# Designing a minibinder against a bacterial antibiotic biosynthesis monooxygenase

Target, antibiotic biosynthesis monooxygenase: MAVTYTIVLALKPGRAEAFLSLLTPVIDAMRAEPSFINAVLHRDPADPDRFLLYETWADATELAEVQMHRPYRAAYWQALPDLLREERDIAAWQPLRADFGRATVANR

Starting binder: MSRAIRALYRFFDPYGARRAADFYEREFRRYGLSDDEIAIFVYFLYQLGFHKDFENWDDEELRRFFLRLARLVRRRR

Modelled complex:
Amino acid sequence: MAVTYTIVLALKPGRAEAFLSLLTPVIDAMRAEPSFINAVLHRDPADPDRFLLYETWADATELAEVQMHRPYRAAYWQALPDLLREERDIAAWQPLRADFGRATVANR
Amino acid sequence: MSRAIRALYRFFDPYGARRAADFYEREFRRYGLSDDEIAIFVYFLYQLGFHKDFENWDDEELRRFFLRLARLVRRRR
């Protein structure tokens, strides 16, 4: 089954750059995975330390069994508890439709 | 064993916490989670549980946490 996860991450004051430095190489490596569909990272315009990660995968079981064990996630997982100011808000969704226009958001 | 159940055991295996996986099988299998729902449950374990010391939790702590995750999987209104 395909699945979308939304994860709200709230970082301790001043920890957003460290968080982004750890997350970015994970997302970059995920792009090569055959079951990866997309990820969209958002920053809260009212809180520079608050983020929404939207990610969609073709196979929820493969994500849980294989992808979560990828070595390129390890530094991120190890550091993350010390960066967070609160527990993540997470939800799972069934993707029904994905539509992307020609305009893009720069990955810088 | 289904791939979803293997994913559950793999989450706990590196931490020596097989008791928590066996607790899931004993206490939660009757809730009838599908393989897809178990995969979501395991993803939530990675997001919310990877730093927990499950082997030192008592059964009530495991139950409360697993029920919380099961509710997130099922999304009650």

All structures and binding outcomes here are computed predictions, untested by experiment.

## Round 1: F11Y+Y43V+Q47M+R68E

Binder Tyr43 rests against target Tyr5, Leu63 and Met68. The binder's Gln47 hydrogen-bonds to target Arg88, its Arg68 pairs with target Glu87, and its Phe11 grazes target His69. Does F11Y+Y43V+Q47M+R68E compromise binding?

Yes, predicted binding is severely compromised, and no reliable pose emerges. Shrinking the tyrosine, removing the glutamine's amide and placing a negative charge near target Glu87 could each contribute. The starting binder remains the working design.

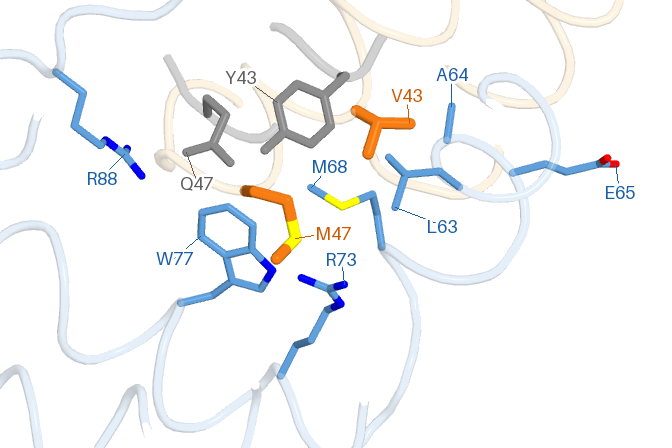
Y43V and Q47M overlaid on the earlier pose near target Leu63, Met68 and Arg88, with old side chains gray, new ones orange and target residues blue. The close-ups each come from a single predicted structure, whose polar contacts are dashed; the text counts only contacts that most of the models share.

## Round 2: Y46F+G49A+F50D

Binder Tyr46 contacts target Met68, His69 and Trp77, hydrogen-bonding to the histidine. Binder Phe50 lies against target Trp77, Pro81 and Arg88, while neighboring Gly49 has no steady partner. What does Y46F+G49A+F50D do to target engagement?

Engagement is probably much weaker, and the variant is dropped. It cannot be placed confidently on the target. One plausible cause is the cost of stripping water from a charged aspartate beside tryptophan and proline, though no mutation is isolated.

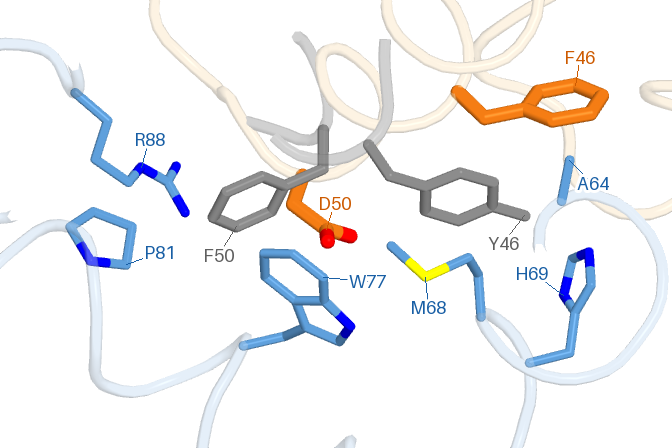
Y46F and F50D overlaid on the earlier pose near target His69, Trp77 and Pro81.

## Round 3: D35G+R68M

Binder Asp35 brushes target Thr61, and binder Arg68 forms a salt bridge with target Glu87. Is D35G+R68M a gain, a loss or neutral for binding?

It is a large predicted loss, without a dependable pose, so the working design stands. Methionine cannot form the salt bridge, and flexible glycine may destabilize the binder's third helix.

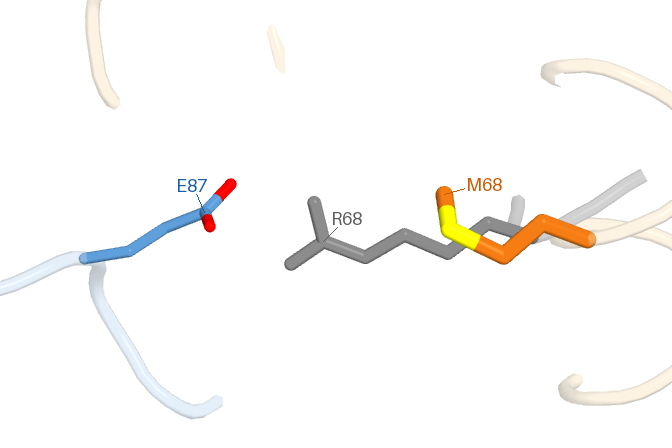
R68M overlaid on the earlier pose beside target Glu87.

## Round 4: P14L+L72K

Pro14, in the binder's first helix, has no steady target contact, and Leu72, in its fourth, grazes target Ile90. Does P14L+L72K compromise binding?

No, it strengthens predicted binding, and both mutations enter the working design. Binder Leu14 now meets target His69, while binder Lys72 only skims target Asp89 and Ile90. Leucine may help by adding nonpolar contact and suiting a helix better than proline, but its effect cannot be separated from the lysine's.

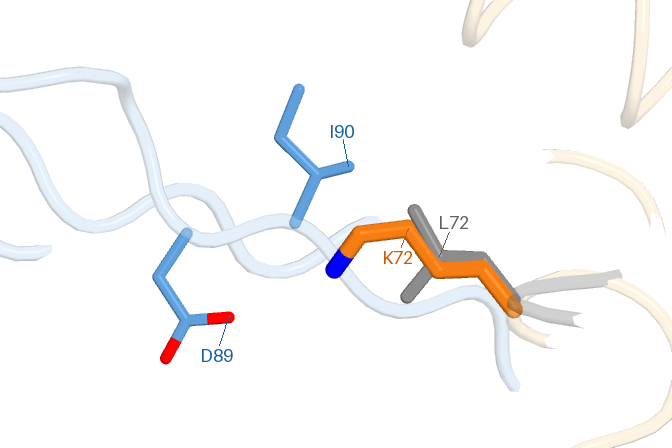
L72K beside target Asp89 and Ile90.

## Round 5: D36E+Y46F+E55A

Binder Asp36 touches target Met1, and binder Tyr46 sits against target Met68 and His69, hydrogen-bonding to the latter. Glu55, in a binder loop, has no lasting contact. How does D36E+Y46F+E55A affect engagement?

Engagement is probably stronger, and all three mutations are kept. Binder Glu36 and Phe46 retain the same neighbors, and Ala55 stays off the interface. The hydrogen bond disappears, as does binder Arg3's salt bridge to target Glu65. The contacts do not explain the gain, though this patch may prefer a ring with no hydroxyl to bury.

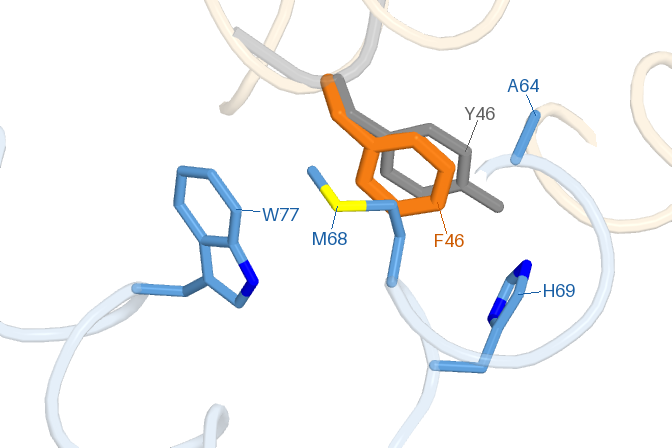
Y46F among target Ala64, Met68, His69 and Trp77.

## Round 6: A7Q+F44M

Binder Ala7 fits against target Ala64 and Glu65, while binder Phe44 covers target Tyr5, Ile90 and Ala91. Would you label A7Q+F44M a gain, a loss or neutral?

The prediction is a large loss, and neither mutation is kept. Binder Gln7 loses target Ala64, and binder Met44 loses target Tyr5. Salt bridges also rearrange: new ones form, but binder Arg3 and Arg6 release target Asp59 and Glu65, respectively. Glutamine may be too large for the alanine's space, shifting the first helix.

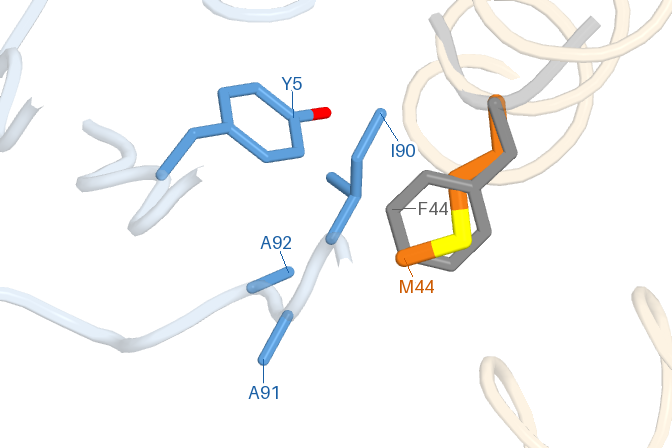
F44M beside target Tyr5, Ile90 and Ala91.

## Round 7: R3K+R6D+F44Y+F50Y

Binder Arg3 and Arg6 pair with target Asp59 and Glu65. Binder Phe44 meets target Tyr5, Ile90 and Ala91, and binder Phe50 meets target Trp77. Is binding compromised by R3K+R6D+F44Y+F50Y?

Yes, modelled binding is far weaker, so the working design is unchanged. Both salt bridges vanish, and binder Asp6 sits close to the like-charged target Glu65. Binder Tyr44 gains a hydrogen bond to the backbone of target Ala92, and binder Tyr50 moves to target Pro81. Lost attraction and added repulsion probably outweigh the new bond.

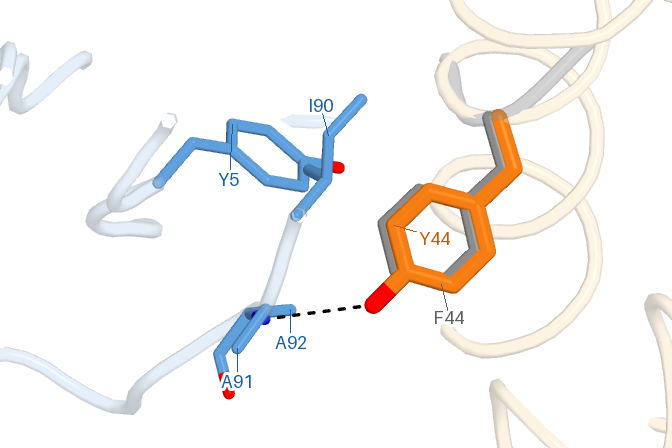
F44Y beside target Tyr5, Ile90 and Ala92.

## Round 8: F46L+R75L

Binder Phe46 lies against target Met68 and His69. Near the binder's end, Arg75 hydrogen-bonds to the backbone of target Ala92 and touches target Trp93. What follows for engagement from F46L+R75L?

Engagement is probably weaker, and the pair is set aside. Binder Leu46 contacts target Ala64 and Met68 but misses His69, while binder Leu75 has no steady partner. Losing the ring's reach or the arginine's contacts could account for the decline, despite contacts gained elsewhere.

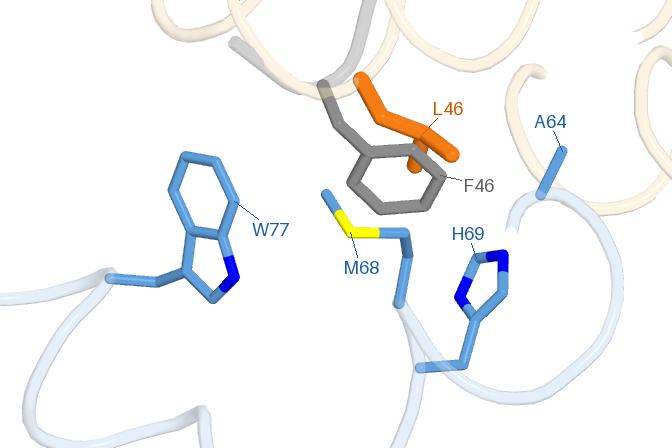
F46L among target Ala64, Met68 and His69.

## Round 9: R3W+R6N+H51V

Binder Arg3 and Arg6 bridge to target Asp59 and Glu65, and binder His51 leans on target Pro81. Is R3W+R6N+H51V a gain, a loss or neutral?

It is a large computed loss and is discarded. Binder Trp3 merely grazes target Thr61 and Glu65, and binder Asn6 touches that glutamate without a charge to pair with it. Binder Val51 still reaches target Pro81, so the missing salt bridges are the likelier cause.

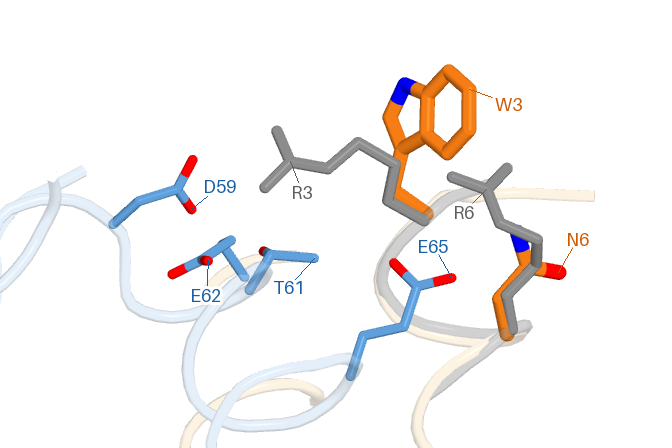
R3W and R6N near target Asp59, Thr61 and Glu65.

## Round 10: L14F+F46Y

Binder Leu14 and Phe46 both contact target His69, and Phe46 also meets target Met68. Does L14F+F46Y compromise binding?

Yes, predicted binding falls sharply, and the working design stays. Binder Phe14 hardly reaches target His69, while binder Tyr46 restores the hydrogen bond to it. A poorer fit at position 14, the cost of burying the hydroxyl, or both may outweigh that bond.

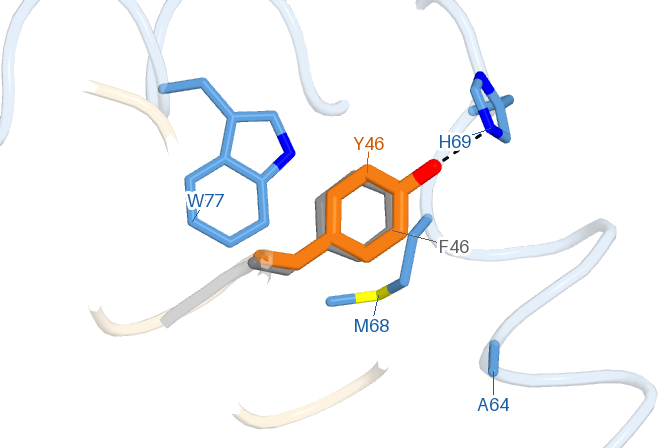
F46Y beside target Met68 and His69.

## Round 11: Y15V+F44L+F50G+D58S

Binder Phe44 covers target Tyr5, Ile90 and Ala91, and binder Phe50 rests on target Trp77. Binder Tyr15 and Asp58 lack steady contacts. What do you predict for engagement after Y15V+F44L+F50G+D58S?

Engagement is probably stronger, and all four mutations join the working design. Binder Leu44 keeps only target Ile90, binder Val15 and Gly50 skim target Trp77, and Ser58 stays clear. However, binder Leu14 and His51 now press against that tryptophan, and the backbone of binder Phe46 hydrogen-bonds to it. Removing bulk may let the binder settle around it, though no single mutation can be credited.

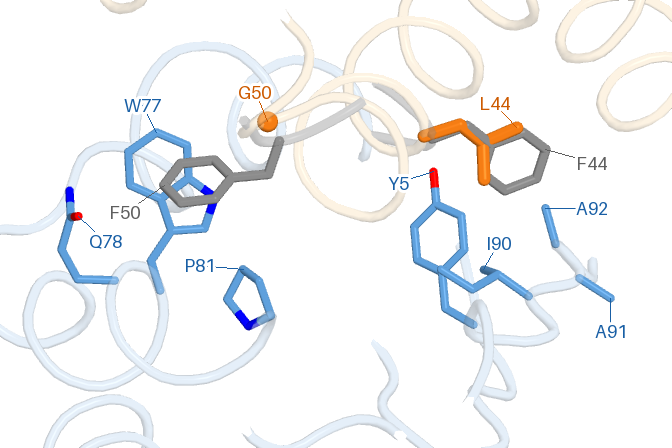
F44L and F50G near target Tyr5, Trp77, Pro81 and Ile90.

## Round 12: L14S+F46Y+H51R

Binder Leu14 touches target His69 and Trp77, binder Phe46 touches target Met68 and His69, and binder His51 touches target Trp77 and Pro81. Does L14S+F46Y+H51R count as a gain, a loss or neutral?

It is a predicted loss and is not kept. Binder Tyr46 hydrogen-bonds to target His69, and binder Arg51 bonds to the backbone of target Gln78 and pairs with target Asp82. Yet Ser14 makes little contact, and all three positions lose target Trp77, which probably costs more than the polar contacts return.

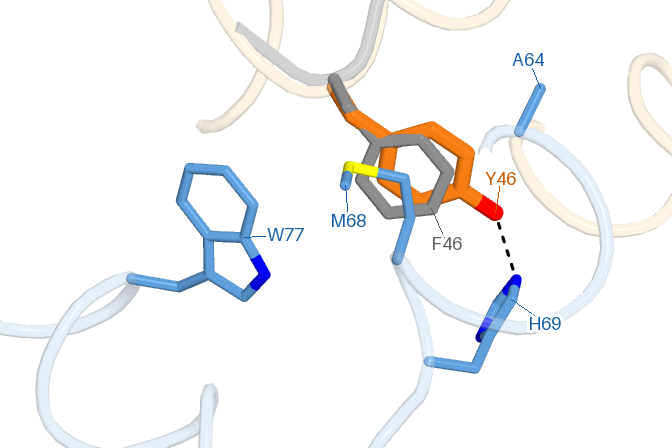
F46Y near target Met68, His69 and Trp77.

## Round 13: R6Y+L14S+F46L

Binder Arg6 pairs with target Glu65, while binder Leu14 and Phe46 both engage target His69 and Trp77. Will R6Y+L14S+F46L compromise binding?

Yes, binding is expected to be far weaker, and the variant is dropped. Binder Tyr6 touches target Glu65 without a salt bridge, binder Ser14 loses steady contact, and binder Leu46 meets only target Ala64 and Met68. The binder seems to give up both a charge pair and its hold on the two aromatic residues.

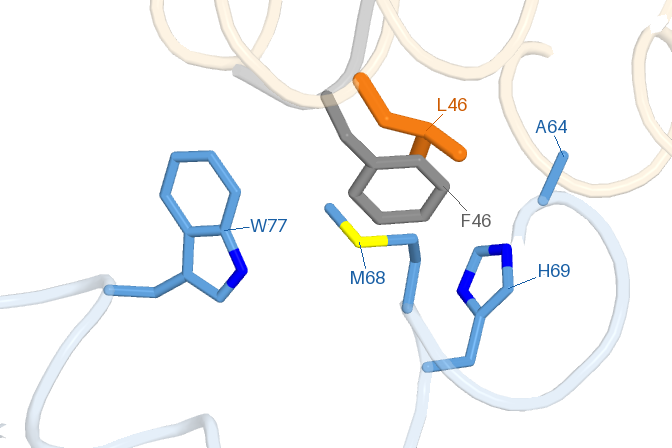
F46L near target Ala64, Met68, His69 and Trp77.

## Round 14: A7F+L14I+H51Y

Binder Ala7 nestles against target Ala64 and Glu65, binder Leu14 against target His69 and Trp77, and binder His51 against target Trp77 and Pro81. How does engagement respond to A7F+L14I+H51Y?

It is probably much weaker, leaving the working design in place. Binder Tyr51 preserves the histidine's contacts, but Ile14 disengages and Phe7 trades target Ala64 for His69. Binder Arg10 also loses target Glu65 and His69. As in round 6, bulk at position 7 may displace the first helix.

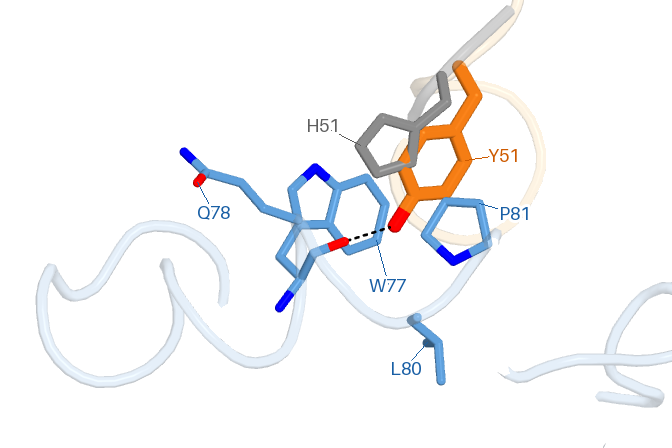
H51Y beside target Trp77 and Pro81.

## Round 15: V42T+L44N

In the binder's third helix, Val42 contacts target Ala64 and Leu44 contacts target Ile90. Is V42T+L44N a gain, a loss or neutral?

It is a large modelled loss, and neither mutation stays. Binder Thr42 retains target Ala64, but binder Asn44 scarcely touches target Ile90, and binder Leu14 and Phe46 lose their links to target Trp77. Both mutations add polarity with little change in size, suggesting that these sites favor hydrophobic side chains.

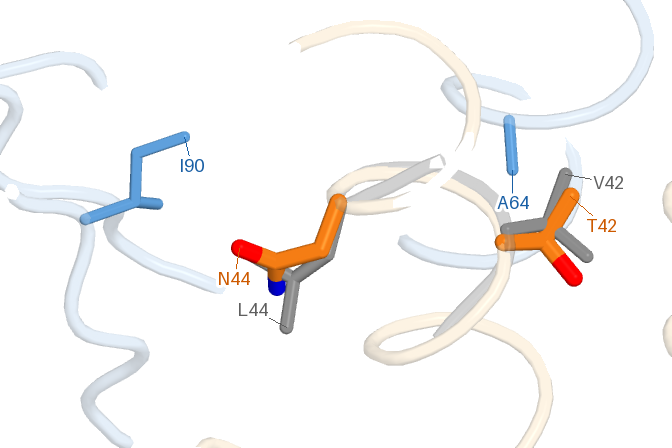
L44N and V42T near target Ile90 and Ala64.

## Round 16: V15I+L48W+R75W

Binder Leu48 lies across target Glu87, Arg88 and Ile90. Binder Val15 brushes target Trp77, and binder Arg75 now only brushes target Ala91 and Ala92. Does V15I+L48W+R75W compromise binding?

Yes, predicted binding weakens, and the working design is retained. Binder Trp48 hydrogen-bonds to target Glu87 and the Arg88 backbone, and binder Trp75 reaches target Trp93 and Gln94. However, binder Leu14, Ile15, Phe46 and His51 each lose a contact with target Trp77, although binder Gln47 gains one. The added bulk may disturb the fit around that residue.

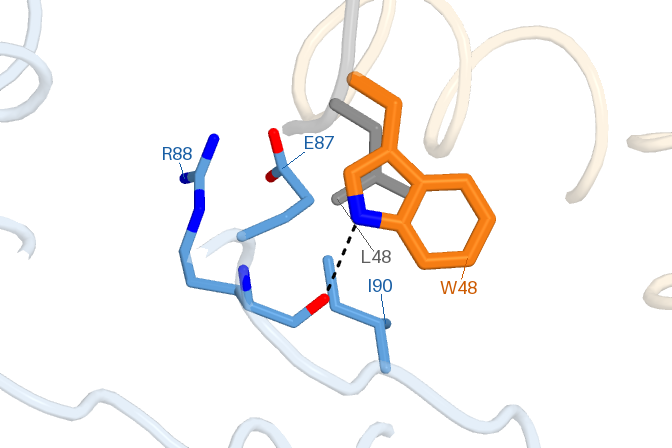
L48W beside target Glu87, Arg88 and Ile90.

## Round 17: R3Y+F11Y+Y43W+G50M

Binder Arg3 pairs with target Asp59, and binder Tyr43 meets target Tyr5, Leu63 and Met68. Binder Phe11 and Gly50 graze target His69 and Trp77, respectively. What does R3Y+F11Y+Y43W+G50M mean for engagement?

Engagement is probably far weaker, and the variant is discarded. Binder Trp43 adds target Ala64 and binder Met50 rests on target Trp77, but Tyr3 forms no salt bridge and Tyr11 no steady contact. Binder Ala7 loses target Ala64, and binder Leu14 loses target His69. Larger side chains may crowd out the first helix as it loses a charged anchor.

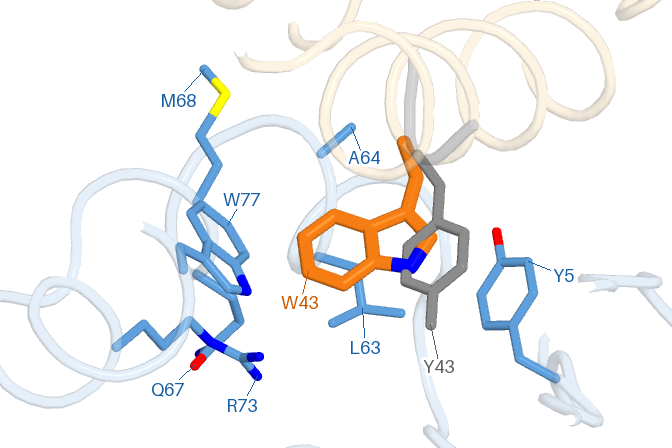
Y43W among target Tyr5, Leu63, Ala64 and Met68.

## The final design and what the target favors

The best design comes from round 11 and carries P14L+Y15V+D36E+F44L+Y46F+F50G+E55A+D58S+L72K. Its interface is confidently modelled, and its predicted binding is far better than the starting binder's.

Final sequence: MSRAIRALYRFFDLVGARRAADFYEREFRRYGLSDEEIAIFVYLLFQLGGHKDFANWSDEELRRFFLRLARKVRRRR

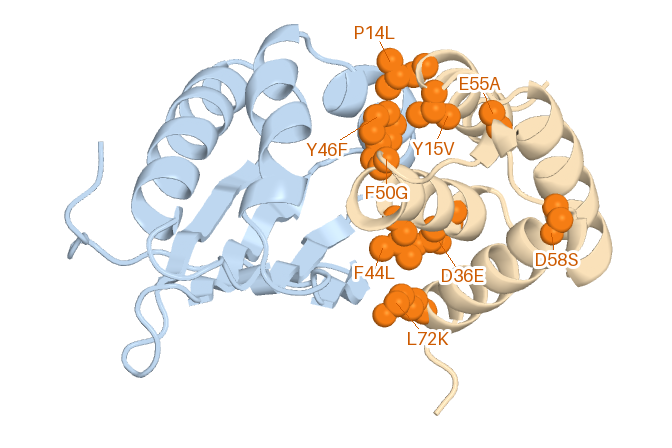
The final complex, with the target pale blue, the binder pale orange and side chains that differ from the start as orange spheres.

The predictions favor a largely hydrophobic third helix on the binder: Val42 against target Ala64, Tyr43 against target Tyr5, Leu63 and Met68, Phe46 against target Met68 and His69, and Leu44 and Leu48 against target Ile90. Around target Trp77, they favor binder Leu14 and His51, accompanied by small residues at positions 15 and 50.

Polar contacts frame this core. Binder arginines at positions 3, 6 and 68 pair with target Asp59, Glu65 and Glu87, binder Arg10 bonds to the backbone of target Glu65, and binder Gln47 bonds to target Arg88.

Because every round combines mutations, single-position preferences remain inferences. The predictions argue against removing those salt bridges, enlarging binder Ala7, replacing binder Leu14 or Phe46, or putting small polar residues at positions 42 and 44. Extra hydrogen bonds do not appear to compensate for a looser fit around target His69 and Trp77.